Designing a minibinder against Abitram

The target is Protein Abitram: MANEPETPVAASAAEPAVPSLVDRYFTRWYKADVKGKLCQDHCILQHSNRICVTLLSGSHVVLQSGKAIKSISYQISTNCSRLQNKVSGKFKRGAQFLTELAPLCKIYCSDGEEYTISSCVRGRLMEVNENILHKPSILQEKPSTEGYIAVVLPKFEESKSITEGLLTQKQYEEVMVQRINATTATS

The starting binder is: MNYFSEDMDDDEIVIYLILALMGGPSYEWKKELYEILKKQEDSFNPEQKSMLEDLKKIIEEEQ

Modelled complex:
């Protein structure tokens, strides 16, 4: 039976390496070595209307083979849970305000290591991903989509400055190259 | 159960479209979002219309 070979590569919805819908609507930004912690890298998706989504970078240490996640918690301290964020109305009343280094969640790995995920975006917390609490494997399987950490809404006036401390995709790739070079410099 | 108000502001509309396109919520959640947003489609800018069309395709593929 004759095949229909007319599927363009760019139109394939089953492309496993890059989520094409996400890249259609977002610019990717990166923060490497967050809080000085080597390879604890974040990706920030920025929409043109200023909305940002905090993700782990695919290079984050938690996403590497051999790491098993035991649990994830949005309880930041005794008095602060990102799950108790309330947002109502046009002025987003009740939304928690995040500084750039504000913690969003903690990831507890089976090896006893604990990883704190920071916002990297200053603004109002709009959403957290409750699904990763119930199925933490989503974070590792689909970190750029279903495994997102939080949605943050910067103030309109600050939308241009949000990315000043972040790396472009090209700059982040250069960081990754430098890490490889540093690792192999004496071999 | 109704997941959404028809009084959603522009930020909420874009946030929910983003979440739907990222594949997080259930089929029923996405379907209700589409039905509500379809009613106000004429007020959307071209990008919002594109996101809504992508949501429609996702819903049809999940059926």
């Amino acid at each position: 039976m004759a095949n229909e070979p007319e599927t363009p590569v760019a139109a394939s919805a089953a492309e496993p390496a890059v989520p094409s819908l996400v890249d259609r609507y977002f610019t990717r930004w990166y923060k490497a070595d967050v809080k000085g912690k080597l390879c604890q890298d974040h990706c920030i998706l920025q929409h043109s209307n200023r909305i940002c989504v905090t993700l782990l970078s695919g290079s984050h240490v938690v996403l590497q083979s051999g790491k098993a996640i035991k649990s994830i918690s949005y309880q930041i301290s005794t008095n602060c849970s990102r799950l108790q964020n309330k947002v109502s109305g046009k002025f987003k009343r009740g939304a928690q305000f995040l500084t750039e280094l504000a913690p969003l969640c903690k990831i507890y790995c089976s090896d006893g290591e604990e990883y704190t995920i920071s916002s990297c975006v200053r603004g109002r917390l709009m959403e957290v991903n409750e699904n990763i609490l119930h199925k933490p494997s989503i974070l590792q399987e689909k970190p750029s989509t279903e495994g997102y950490i939080a949605v943050v809404l910067p103030k309109f006036e600050e939308s241009k400055s949000i990315t000043e401390g972040l790396l472009t995709q090209k700059q982040y790739e250069e960081v990754m190259v430098q890490r490889i070079n540093a690792t192999t410099a004496t071999s | 159960m109704n997941y959404f108000s028809e009084d959603m502001d522009d930020d909420e509309i874009v946030i929910y479209l983003i979440l739907a396109l990222m594949g997080g919520p259930s089929y029923e959640w996405k379907k209700e979002l589409y039905e509500i947003l379809k009613k106000q489609e004429d007020s959307f800018n071209p990008e919002q219309k594109s996101m809504l069309e992508d949501l429609k395709k996702i819903i049809e593929e999940e059926q």

All structures and binding changes here are computed predictions, not laboratory measurements.

Does the D9S+M22L variant show enhanced predicted affinity over the starting design? No, it is comparable, so the start remains the parent, the best design so far on which each step builds. Binder Ser9 gives up the salt bridge that Asp9 makes from its loop to target Lys92. In the binder's first helix, Leu22 keeps methionine's packing against target Thr145 and Tyr148 and adds Val53. The loss and gain may cancel, or both may matter little.

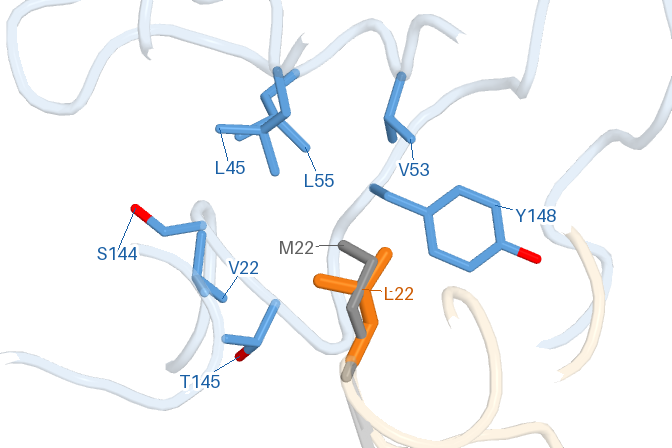
M22L, with the old side chain gray, the new one orange, and target residues including Val53, Thr145 and Tyr148 blue. In every panel, a dashed line is a polar contact in that particular model; only those that persist from model to model count as bonds in the text.

Should we worry that I15T+M22L might wreck binding? No, predicted binding is about the same, and the parent stays. In the first helix, binder Ile15 lies against target Ile51, Met126 and Val151, while the smaller Thr15 reaches only Val151. Binder Leu22 this time simply matches methionine's contacts. Position 15 appears to tolerate less hydrophobic bulk.

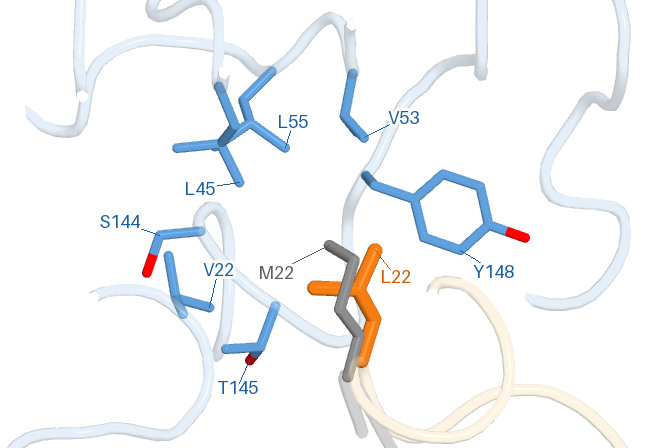
M22L among target Val22, Leu45, Val53, Thr145 and Tyr148.

Might G23P+G24P make this a weaker binder? Yes, it is predicted to be weaker, and both swaps are dropped. These loop positions only graze the target around Glu146, as either glycines or prolines, but nearby binder Met22 loses its backbone hydrogen bond to target Glu146. Glycine allows backbone shapes that proline forbids, so the loop may need that freedom to position the end of the helix.

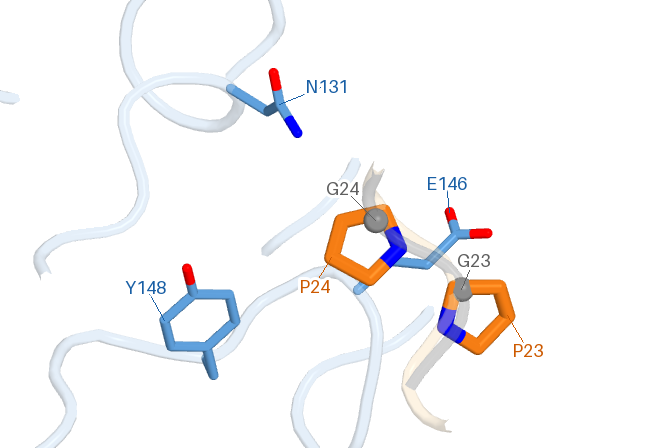
G23P+G24P beside target Asn131, Glu146 and Tyr148.

Does I15V+Y16K+M51V weaken or strengthen binding? It weakens predicted binding, so the parent stands. In the first helix, binder Val15 keeps isoleucine's partners, and Lys16 forms a salt bridge with target Glu127, which Tyr16 only brushes. In the third helix, Val51 still meets target Tyr25 but lacks Met51's backbone hydrogen bond to it. Binder Ile18 also loses target His47. These losses may outweigh the new charge pair.

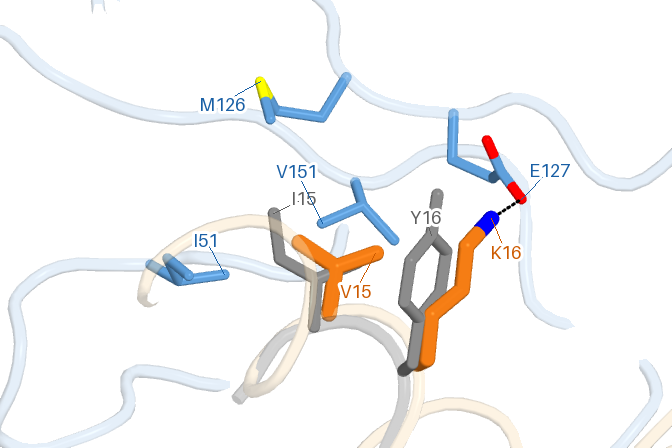
I15V+Y16K with target Ile51, Met126, Glu127 and Val151.

Does L19M+E47P+D54S enhance affinity over the parent? No, predicted affinity is greatly diminished, and the variant is discarded. In the first helix, binder position 19 trades target Tyr148 for Glu127. In the third, Pro47 loses glutamate's hydrogen bond to target His47 and most of its contact with Tyr25. Binder Ser54 hydrogen bonds to target Arg24 and Tyr25, but lacks aspartate's salt bridge to Arg24 and packing against Leu21 and Tyr25. Both the missing charge and a proline in a helix are plausible causes.

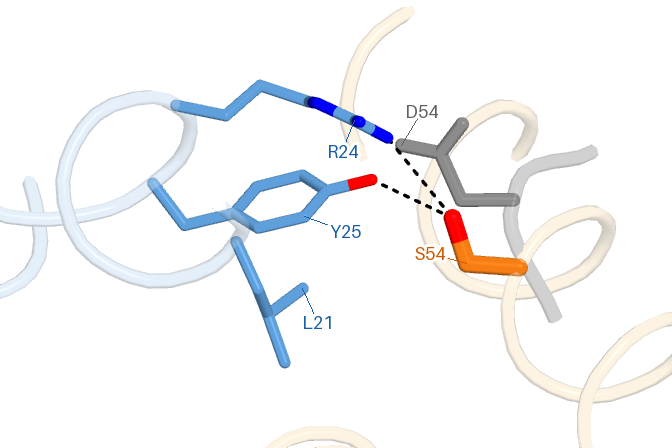
D54S with target Leu21, Arg24 and Tyr25.

Is there reason to fear that L19I+M22L harms binding? No, it is predicted to enhance it, and this variant becomes the parent. Binder Ile19 keeps leucine's contact with target Tyr148 and adds Glu127 and Val151. Leu22 gains target Val53 while preserving the backbone hydrogen bond to Glu146. The branched side chains seem to fit this largely hydrophobic strand surface better. Earlier steps with M22L bring no gain, which points toward Ile19 or the pairing, though neither swap is tested alone.

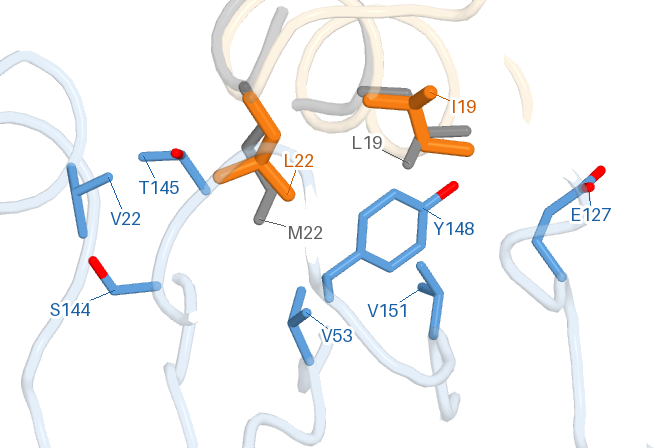
L19I+M22L with target Val53, Glu127, Thr145, Tyr148 and Val151.

Would E6D+D9S+E47V make the binder weaker? Not weaker in the prediction, just equivalent, so the parent is kept. Binder loop position 6 has no lasting target contact either way, and Ser9 again forfeits the bridge to target Lys92. Val47 stays against target Tyr25 but loses glutamate's hydrogen bonds to His47 and Ser48. These polar links look dispensable, although a new contact between binder Met51 and target His47 may compensate.

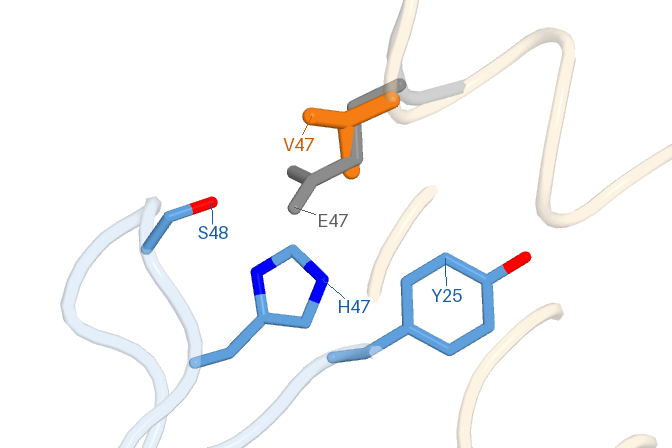
E47V beside target Tyr25, His47 and Ser48.

Does D9Q+D54W strengthen or weaken binding? It sharply weakens predicted binding and is set aside. Binder Gln9 loses the bridge to target Lys92 and only skims Lys90. Trp54 lies against target Leu21, Arg24 and Tyr25 but cannot replace aspartate's salt bridge to Arg24. Binder Asp11 also loses its bridge to target Arg50. Since removing Asp9 is tolerated earlier, suspicion falls mainly on position 54.

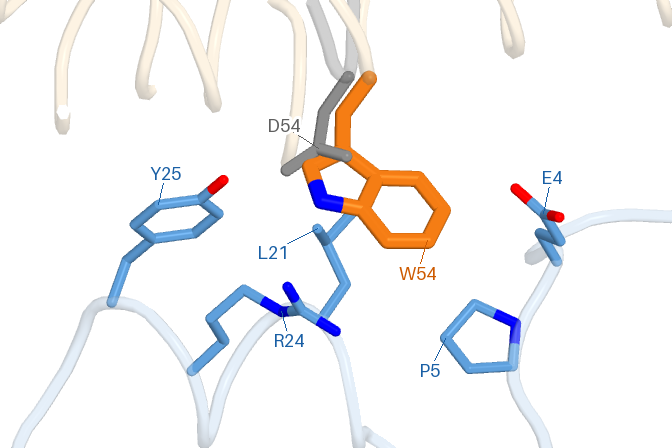
D54W with target Glu4, Pro5, Leu21, Arg24 and Tyr25.

Does the M51F+D54E variant show higher affinity than the parent? No, its computed affinity is much lower, and neither swap is kept. Binder Phe51 adds target His47 but loses the backbone hydrogen bond to Tyr25, as does its binder neighbor Ser50. Glu54 preserves the bridge to target Arg24 yet gives up aspartate's packing and hydrogen bond with Tyr25. Keeping the charge is apparently not enough when the fit around target Tyr25 is disturbed.

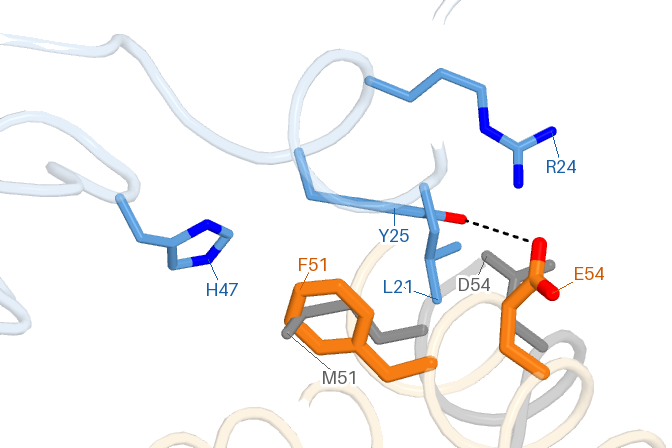
M51F+D54E with target Leu21, Arg24, Tyr25 and His47.

Should we be concerned that D9R+D11F+P25S could damage binding? Yes, binding is predicted to worsen, so the parent stays. Binder Arg9 loses the bridge to target Lys92. In the first helix, Phe11 exchanges aspartate's bridge to target Arg50 and contact with Leu153 for packing against Met126. Binder loop position 25 merely brushes target Asn131 before and after. Removing two acids and adding a base probably suits this positively charged patch poorly.

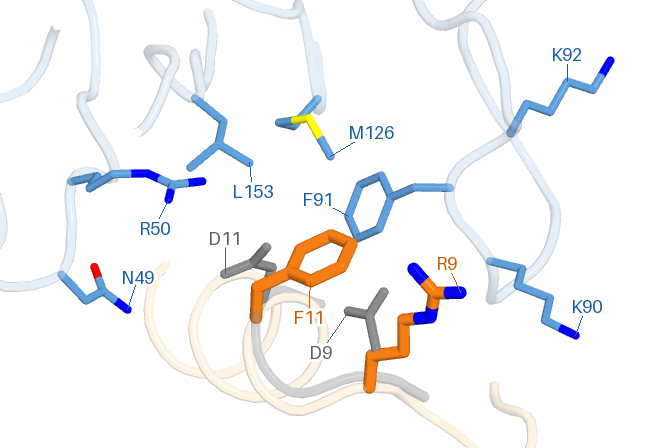
D9R+D11F with target Arg50, Lys90, Lys92, Met126 and Leu153.

Might V14T+I15T+L21I give a weaker binder? Not weaker; it is predicted to be stronger, in fact, and all three first-helix swaps pass into the new parent. Binder Thr14 holds valine's contact with target Ile51. Thr15 leaves target Ile51 and Met126, keeps Val151 and gains Glu127. Binder Ile21 retains target Tyr25 and also reaches the target's own Leu21. Elsewhere, binder Tyr16 settles against target Glu127 and binder Gly24 makes a backbone hydrogen bond to target Asn131, though binder Asp11 loses its bridge to target Arg50. The helix may sit better overall, but no single swap can take the credit.

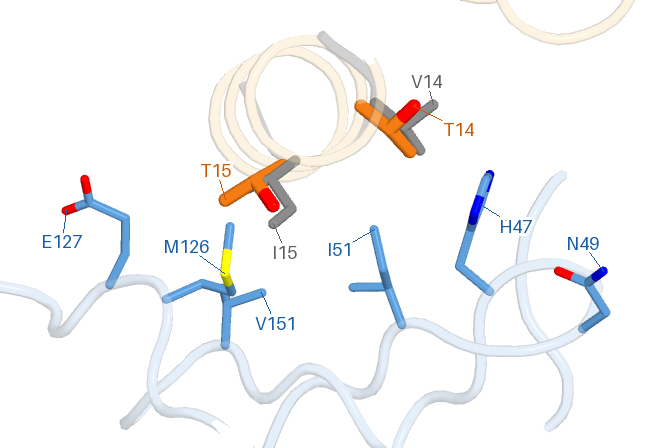
V14T+I15T with target His47, Ile51, Met126, Glu127 and Val151.

Does D10S+I36V weaken or strengthen binding? Neither; predicted binding is steady, and the parent is unchanged. Binder positions 10 and 36, in the first and second helices, make no persistent target contact before or after, which probably explains why the swaps are tolerated.

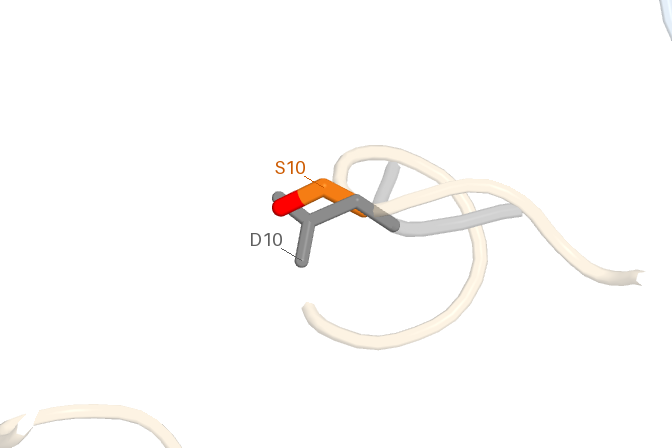
D10S, with no target residue near enough to be drawn.

Does S50A+D54N+I58V improve on the parent's affinity? No, modelled affinity is diminished, and these third-helix swaps are dropped. Binder Ala50 loses serine's hydrogen bonds to target Tyr25. Asn54 still touches target Leu21 but loses both the Arg24 salt bridge and the Tyr25 hydrogen bond. Val58 gives up isoleucine's faint contact with target Leu21. The loss of the polar network is the likeliest cause.

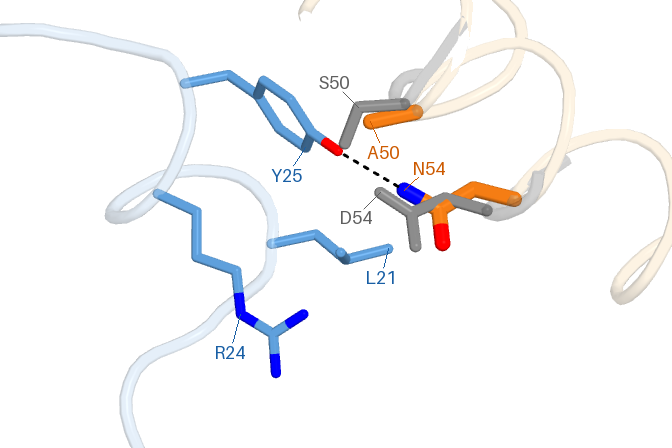
S50A+D54N with target Leu21, Arg24 and Tyr25.

Should we worry about what G23N+S50W does to binding? Yes, it is expected to worsen, and the parent is retained. Binder Asn23, like glycine, hardly meets target Glu146. Trp50 keeps the packing and backbone hydrogen bond with target Tyr25 but loses serine's additional hydrogen bond, and binder Ile21 slips off that tyrosine. Crowding by tryptophan or reduced loop freedom could be responsible.

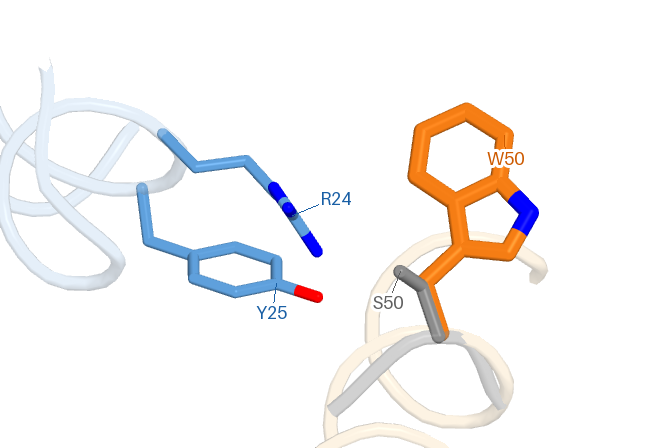
S50W beside target Arg24 and Tyr25.

Would S50Q+D54W leave the binder weaker? Yes, the prediction is a weaker binder, so neither swap carries forward. Binder Gln50 and Trp54 both still touch and hydrogen bond to target Tyr25, but the backbone hydrogen bonds from binder positions 50 and 51 disappear, along with the bridge to target Arg24. Larger side chains again seem unable to reproduce the fit of serine and aspartate.

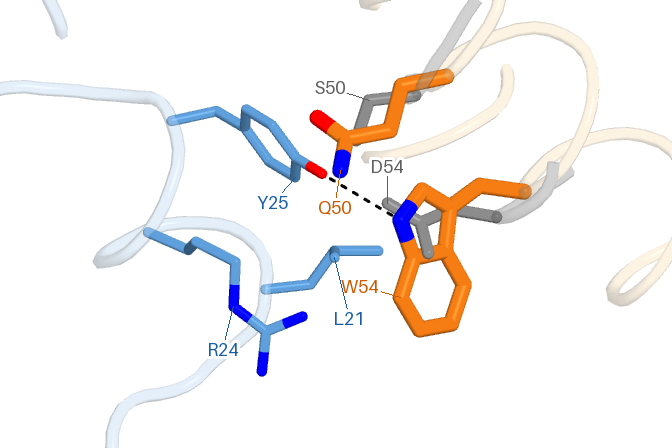
S50Q+D54W with target Leu21, Arg24 and Tyr25.

The best design overall carries V14T+I15T+L19I+L21I+M22L. It is predicted to bind far better than the start, with a confidently modelled interface.

Its sequence is: MNYFSEDMDDDEITTYLIIAILGGPSYEWKKELYEILKKQEDSFNPEQKSMLEDLKKIIEEEQ

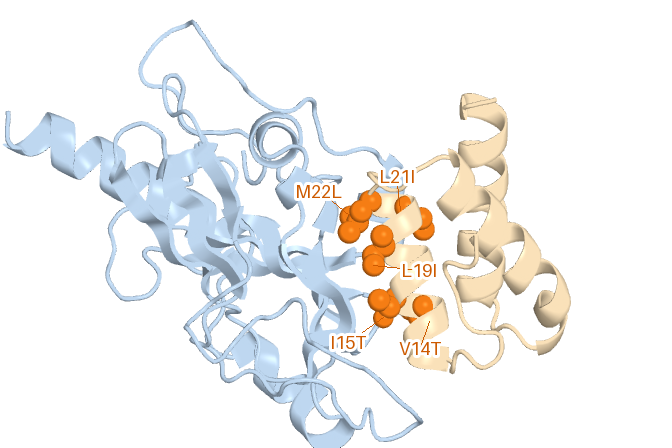
The final complex, with the target pale blue, the binder pale orange, and side chains that differ from the start as orange spheres.

Against this target, the predictions favor branched hydrophobic side chains along the binder's first helix: Ile18 against target Phe26, His47 and Ile51, Ile19 and Leu22 around target Tyr148, and Ile21 against target Leu21 and Tyr25. Threonine is accommodated at binder positions 14 and 15. Asp11 appears to suit the basic patch around target Lys92, while binder Asp9 and Glu47 look replaceable.

On the third helix, they favor Ser50, Met51 and Asp54 around target Tyr25, with the short acid also pairing with target Arg24. Every variant altering one of these three fares worse, although always alongside other swaps. The predictions thus argue against adding bulk or removing hydrogen bonds there, against stiffening the binder's Gly23 and Gly24 loop, and against trading away both acids that face the basic patch.